Student: The target is large ribosomal subunit protein uL23, from the Microgenomates group.

Target sequence: MKLIPIVTEKSLKDAKAGRYTFTVLPGFNKAEIRKAVEGMFKVHVTGIATMNYRGGTKRNFRGQIRSKAASKKAIVTLAKDEKIDLFEEKKK

Starting nanobody: QVQLQESGGGLVQPGGSLRLSCTASESFDHVTYLGWYRQISGKERELVARIRIRTGETDYSDSVKGRFTITRDNTKNTVYLQMNSLKRGDTAVYYCNAVVFEDGAYEQIWGQGTQVTVSS

Structure prediction before any mutation:
């Protein structure tokens, strides 16, 4: 399972409150996502919410058919004082 | 994609020692965590030892603290698990595990596992 962290001003603010937002493939359920987050980051997930974004096809103004892949967003809440470092930065 | 290959498993008497090796197919540049899990027959896979690549911070399960040591050799893309004072309860399949961050995504990578048997 791939976990793509969503990094926006809103999601970074949520992270300070212990809420972390990821994009995952739509075929994964809450239990699978919870296990992946807990296993990868050695944290305890106390809550999880998911939102599905429908894929589809659209025709642009030139008549070309474009498609959007379906996606799922997951917001995980961690136990108190647990955090995930969403970035790997090398120290100088 | 990173691939992991374990070696060093085998049969050992109680009180004995083994050294497990796990070689990665590429450098640790994209690796966040690298370590070892084990699966004791009839139980769920559990953390044994893990190292955070960026900081060198290590984490051990309580059942192996003081007996097992995780180390790494970045020049060989290899992590080692030195297992001392082995007990019958350490009998398990040992799996190398990596958490990688690449192309904006976190993913876990597992080795195929190596059998460690502690028996007289």
């Amino acid at each position: 399972m791939k976990l793509i962290p969503i990094v926006t001003e809103k999601s970074l603010k949520d992270a300070k409150a212990g809420r972390y937002t990821f994009t995952v493939l739509p075929g994964f359920n809450k239990a699978e996502i919870r296990k992946a987050v807990e296993g990868m980051f050695k944290v305890h997930v106390t809550g999880i919410a998911t939102m599905n974004y429908r894929g589809g096809t659209k025709r642009n103004f030139r008549g070309q058919i474009r498609s959007k892949a379906a996606s799922k967003k997951a917001i995980v809440t961690l136990a108190k004082d647990e955090k995930i470092d969403l970035f790997e930065e090398k120290k100088k | 994609q990173v691939q992991l290959q374990e070696s060093g498993g085998g049969l050992v008497q109680p009180g004995g020692s083994l050294r497990l090796s796990c070689t990665a197919s590429e450098s640790f540049d994209h690796v966040t965590y690298l370590g070892w899990y084990r699966q004791i027959s009839g139980k769920e896979r559990e953390l044994v030892a893990r190292i955070r690549i960026r900081t060198g911070e290590t984490d051990y399960s309580d059942s192996v603290k003081g007996r097992f040591t995780i180390t790494r050799d970045n020049t060989k893309n290899t992590v080692y698990l030195q297992m001392n004072s082995l007990k019958r309860g350490d009998t398990a399949v040992y799996y190398c595990n990596a958490v990688v961050f690449e192309d904006g995504a976190y993913e876990q990578i597992w080795g195929q596992g190596t059998q460690v048997t502690v028996s007289s």

All structures and binding outcomes here come from computation, and none is a measurement.

With residues numbered sequentially along each chain, how does the nanobody fare with R50Y, G104S and Y106F?

Tutor: It ranks better and becomes the working design. In CDR2, R50 hydrogen-bonds to the backbone of target G39 and M40, whereas Y50 rests against target K42, which binder Y33 and Y37 now also engage. Aromatic rings may suit that lysine's long hydrocarbon stem. In CDR3, F106 keeps the backbone hydrogen bond to target L3 and the contacts with P5 and F41, adding E88. Position 104 only grazes the target either way. No single replacement can take the credit.

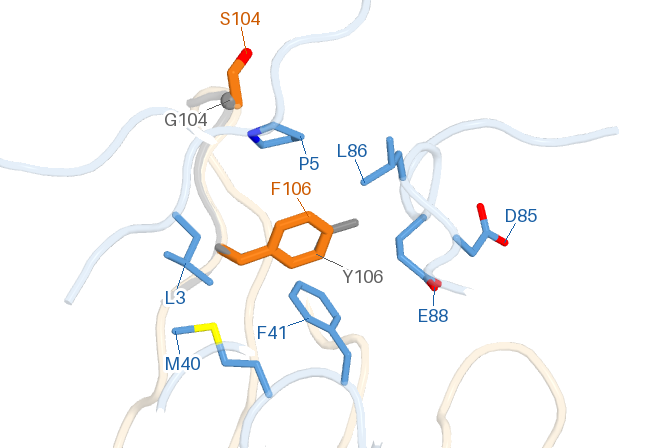
Y106F and G104S near target L3, P5 and F41, with old side chains gray, new ones orange and target residues blue. Here and below, any dashes link polar atoms that lie close in one sampled model; the text counts only contacts that most of the models share.

Student: What about Y33L, Y50E and E107G?

Tutor: That design ranks far worse. L33 and E50 still touch target K42, and E50 adds a salt bridge to it. But G107 gives up the contact with target K2, binder F101 leaves target P5, and binder R52 loses its salt bridge to target D85. The new charge pair apparently cannot compensate.

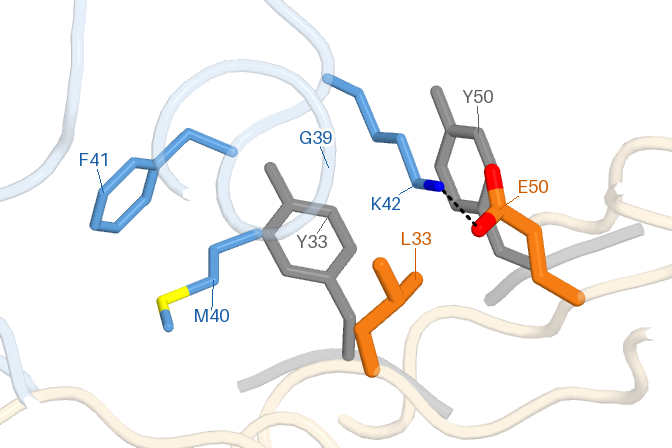
Y33L and Y50E beside target M40, F41 and K42.

Student: How do Y33F, V99L and F106S turn out?

Tutor: They are predicted to be very damaging together. The original residues touch target K42, M40 and the P5/F41 patch, respectively, but the variant has no reliable placement, so its contacts are unknown. Swapping a buried ring for a small polar serine is a plausible cause.

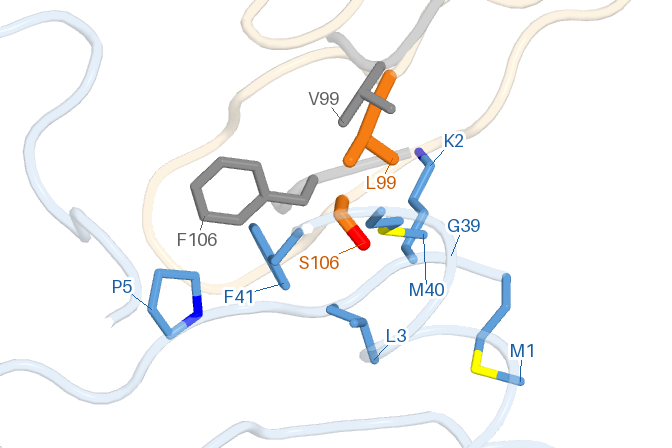
F106S and V99L laid onto the earlier pose, near target P5, M40 and F41.

Student: And Y33Q with Y50E?

Tutor: The pair scores below the working design. Q33, in CDR1, trades contact with target K42 for a hydrogen bond to the M40 backbone, and E50 again forms a salt bridge with K42. Binder T32 reaches target E89, while R52 loses target D85. I infer that polar partners serve K42 less well here than the aromatic rings do.

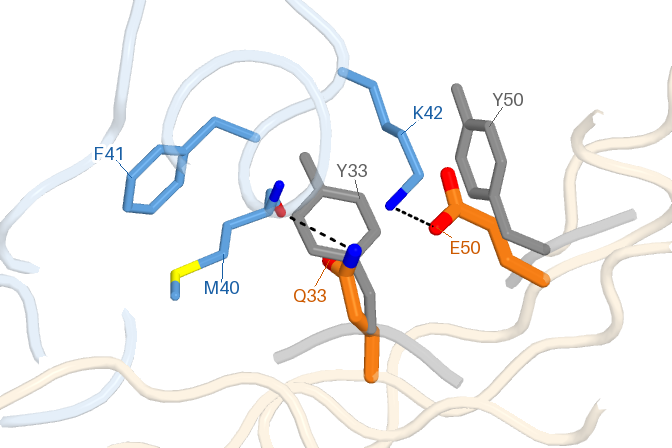
Y33Q and Y50E with target M40, F41 and K42.

Student: Suppose we take Y33D, R52S and E107D?

Tutor: These are expected to reduce affinity sharply. Y33 lies against target K42, R52 pairs with target D85, and E107 touches target K2. Every new side chain is shorter and may fall short of its partner, though the modelled complex is too uncertain to tell.

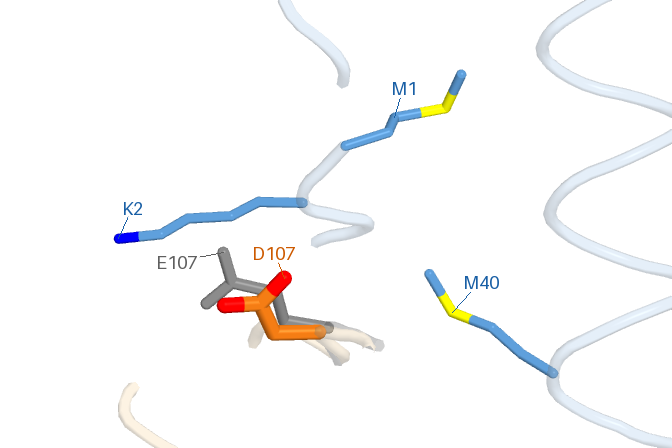
E107D laid onto the earlier pose, near target M1, K2 and M40.

Student: What happens with H30K, V99Y and E107D?

Tutor: This design also ranks far worse, with no dependable binding geometry. H30 has no lasting target contact, so suspicion falls on the others. Tyrosine may be too bulky where V99 meets target M40, and aspartate has less reach toward target K2.

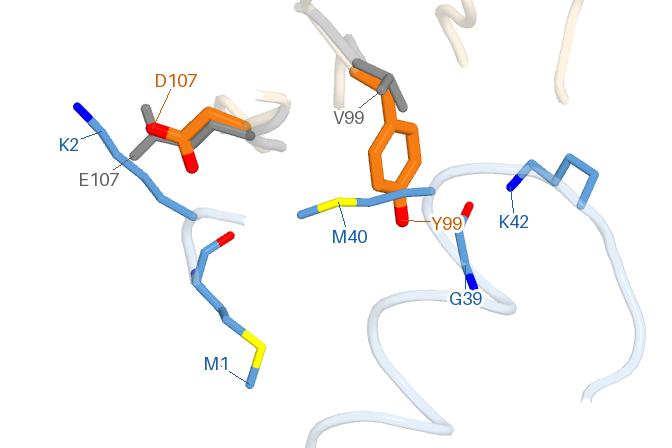
E107D and V99Y near target K2, M40 and K42.

Student: And V99Y alongside F101H and A105D?

Tutor: The combination is predicted to be severely damaging. V99, F101 and A105 offer nonpolar surfaces to target M40, P5 and K2, respectively. Each replacement adds polarity, which could disrupt those contacts, but no trustworthy pose emerges to show it.

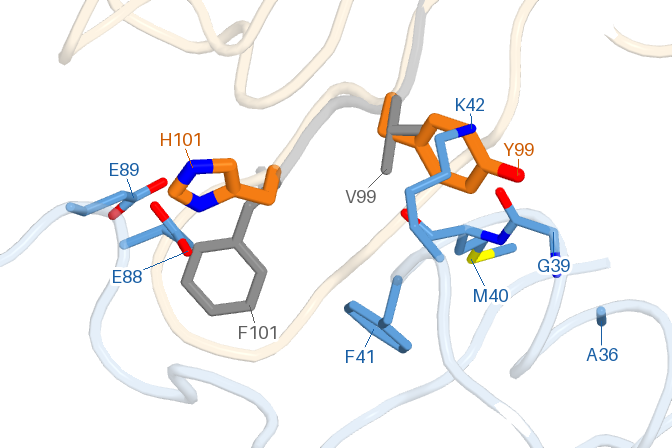
V99Y and F101H laid onto the earlier pose, with target M40, F41 and E88.

Student: What do E102R and E107Y do?

Tutor: They are predicted to be advantageous, and both enter the working design. Position 102 has no stable target contact before or after, and Y107 touches target K2 just as E107 does. The contacts alone don't explain the gain. A ring may cover the lysine's stem better, but the shift in charge could also matter.

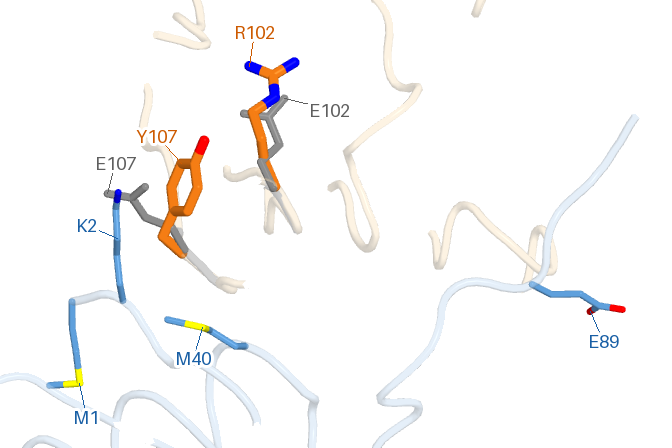
E107Y and E102R with target M1, K2, M40 and E89.

Student: Where do D29A, Y33W and V99L take us?

Tutor: To a design that scores above the last working design and replaces it. Y33 touches target F41 and K42, while W33 lies against M40 and K42 and hydrogen-bonds to the M40 backbone. L99 keeps valine's contact with target M40 and extends to F41. Position 29 stays out of steady contact, and binder R54 loses its salt bridge to target D85. Fuller coverage of the hydrophobic M40/F41 patch probably helps. It also suggests that V99L alone does not explain the earlier loss with F106S.

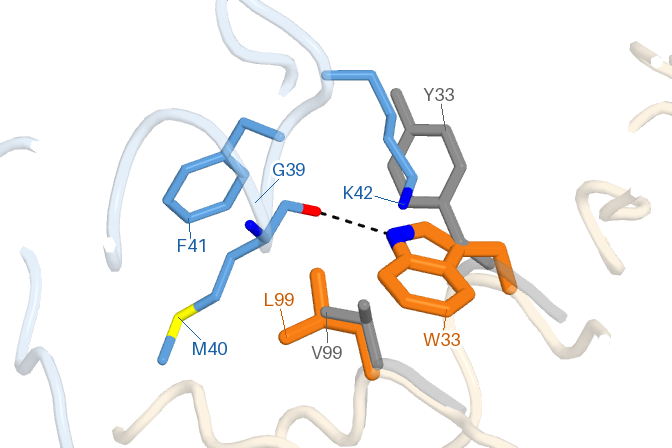
Y33W and V99L beside target G39, M40, F41 and K42.

Student: From there, what about R52L, F106M and Y107L?

Tutor: That ranks far worse, and the nanobody finds no convincing position. By now R52 only brushes target F41 and K42, whereas F106 sits against target P5 and F41, and Y107 against K2. The new residues are all hydrophobic, so the shape of the lost rings may matter.

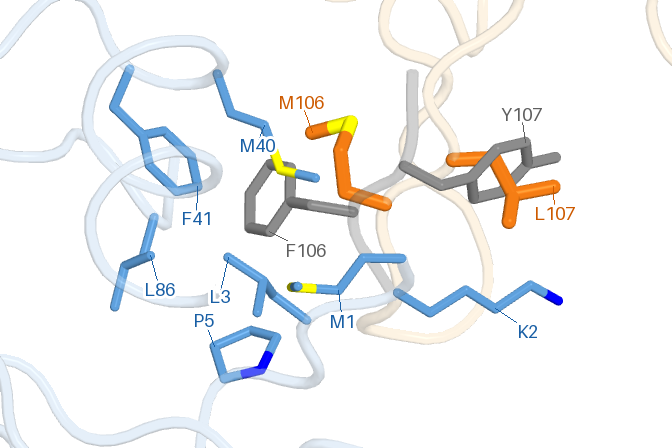
F106M and Y107L laid onto the earlier pose, near target K2, P5 and F41.

Student: How about S104Q, F106L and Y107R?

Tutor: A large reduction in affinity is expected, with the new contacts unresolved. S104 only skims target L3, I4 and P5. Leucine may fit P5 and F41 less well than a flat ring, and R107 would bring a positive charge beside target K2.

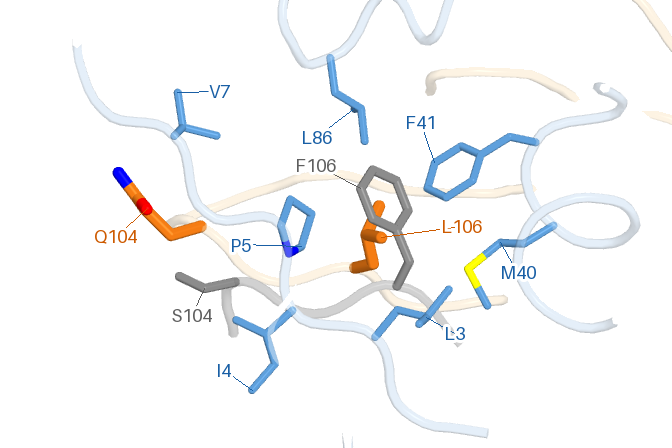
F106L and S104Q near target L3, I4, P5 and F41.

Student: What is the outcome for L99V, F106K and Y107F?

Tutor: They score far below the working design and yield no credible pose. Y107F preserves the ring that meets target K2, but valine shortens the reach toward target F41, and lysine puts a charge where F106 meets nonpolar P5 and F41. Either could be costly.

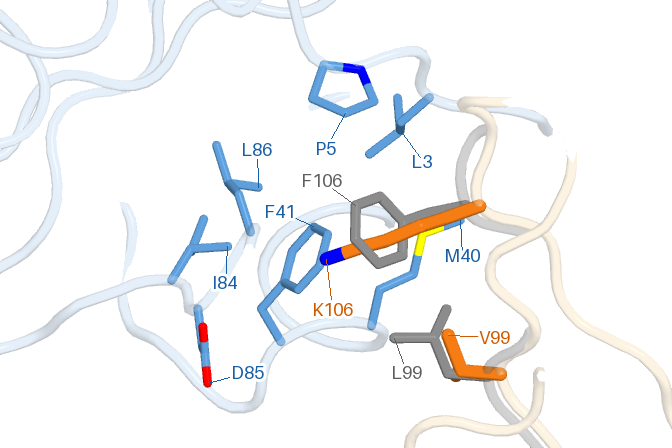
F106K and L99V laid onto the earlier pose, near target P5, M40 and F41.

Student: And A105F with F106R?

Tutor: This pair is predicted to be strongly damaging. Phenylalanine might crowd target K2, which the small A105 already touches, and arginine again brings charge to the P5/F41 patch. Both ideas remain guesses, because the variant's placement is unreliable.

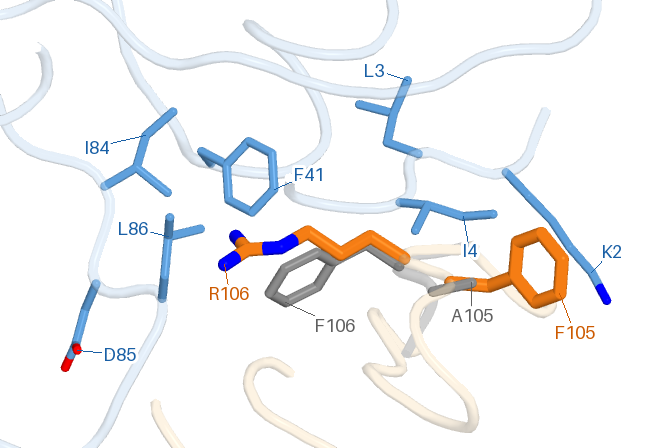
F106R and A105F laid onto the earlier pose, near target K2, L3 and F41.

Student: What if W33Y, S104G and F106Y restore those starting residues?

Tutor: The design ranks worse. Y33 keeps tryptophan's contacts with target M40 and K42 and adds a hydrogen bond to the G39 backbone. G104 stays marginal, and Y106 retains target L3, P5 and F41 while gaining L86. The contacts don't account for the decline, though tryptophan's broader ring or phenylalanine's lack of a hydroxyl may fit better.

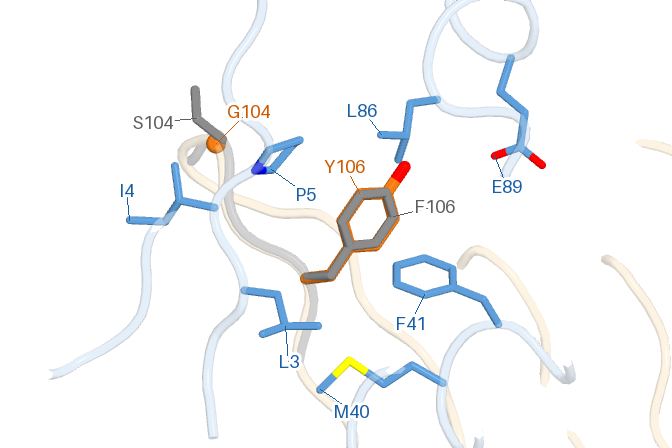
F106Y and S104G near target L3, P5, F41 and L86.

Student: And F106Y paired with L99V?

Tutor: That scores far below the working design. Y106 keeps the same partners as F106, but V99 holds only target M40 and loses F41, while binder W33 no longer rests against M40. The preceding design has F106Y with leucine intact and falls less, which points toward position 99 without isolating it.

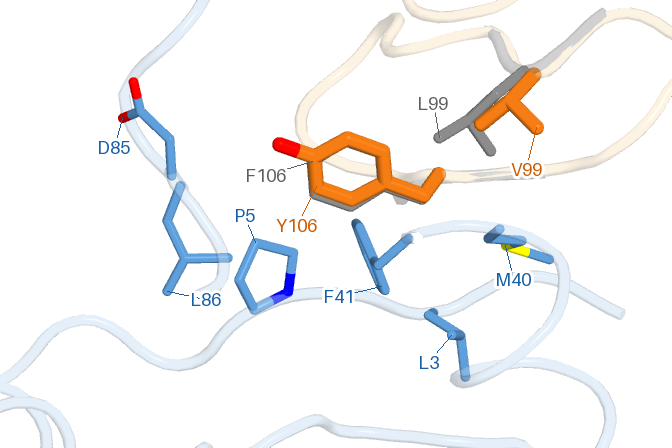
F106Y and L99V beside target P5, M40 and F41.

Student: How does L99V do with S104G and Y107E?

Tutor: The set is expected to reduce affinity greatly. Again V99 loses target F41, and W33 loses its side-chain contact with M40. E107 still touches target K2, G104 remains peripheral, and binder R54 regains its salt bridge to target D85. That bridge seems a poor exchange for the hydrophobic contacts.

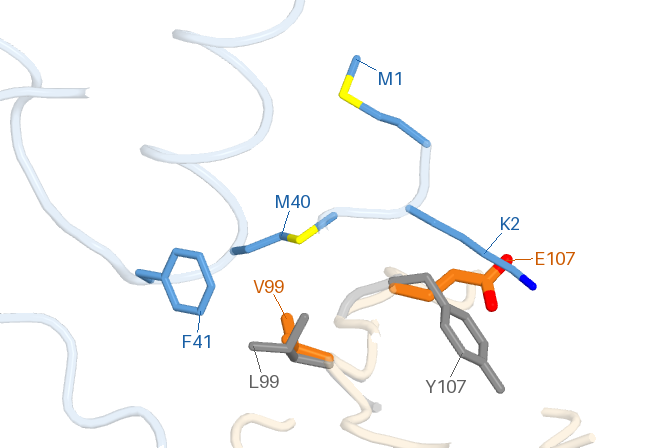
Y107E and L99V with target M1, K2, M40 and F41.

Student: And L99V with F101Y and Y107D?

Tutor: It ranks far worse, so the working design stands. Y101 still meets target P5 and D107 still meets K2. However, V99 lets go of target F41, and W33 loses both its contact with M40 and its hydrogen bond to that backbone. The recurring pattern suggests that L99 helps seat W33.

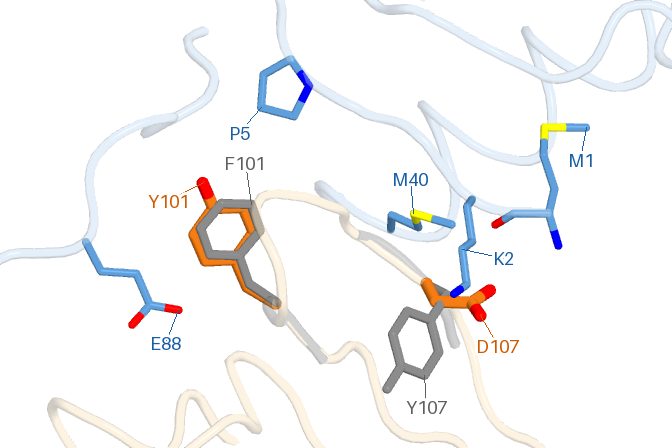
Y107D and F101Y with target K2, P5 and M40.

Student: Which design is best overall?

Tutor: The one carrying D29A, Y33W, R50Y, V99L, E102R, G104S, Y106F and E107Y. It ranks far better than the start, and its interface is predicted with confidence.

Final nanobody: QVQLQESGGGLVQPGGSLRLSCTASESFAHVTWLGWYRQISGKERELVAYIRIRTGETDYSDSVKGRFTITRDNTKNTVYLQMNSLKRGDTAVYYCNALVFRDSAFYQIWGQGTQVTVSS

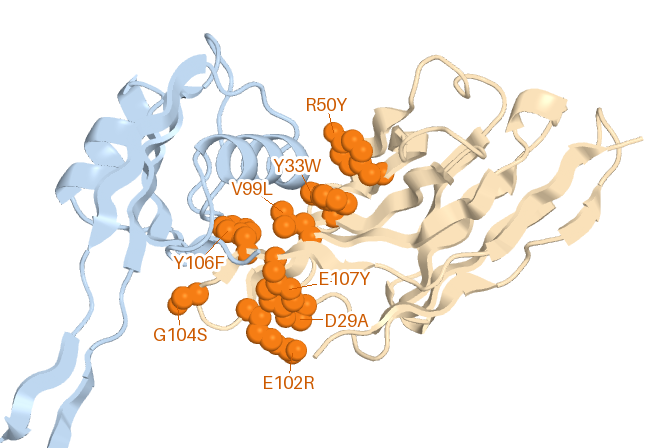
The final complex, with the target pale blue, the binder pale orange and side chains that differ from the start as orange spheres.

Student: So what does this target want from a binder?

Tutor: The predictions favor close, largely aromatic and hydrophobic coverage of two neighboring stretches. At target M40, F41 and K42, they favor tryptophan at binder position 33, which also hydrogen-bonds to the backbone, and leucine at 99, long enough to reach F41. Binder Q108 adds contact with M40, Y50 lies against K42, and framework Y37 hydrogen-bonds to that lysine.

Along target K2 to P5, they favor phenylalanine at 106, bridging P5 and F41 while its backbone bonds to L3. Binder F101 covers P5, and a small A105 and an aromatic Y107 meet K2.

They disfavor designs with a nonaromatic residue at 106, tyrosine at 99, or a return to valine there once W33 is present. They also disfavor trading rings for acidic side chains simply because a target lysine is nearby. Since the replacements all come in groups, these preferences are inferred from patterns, and the roles of positions 29, 102 and 104 remain unsettled.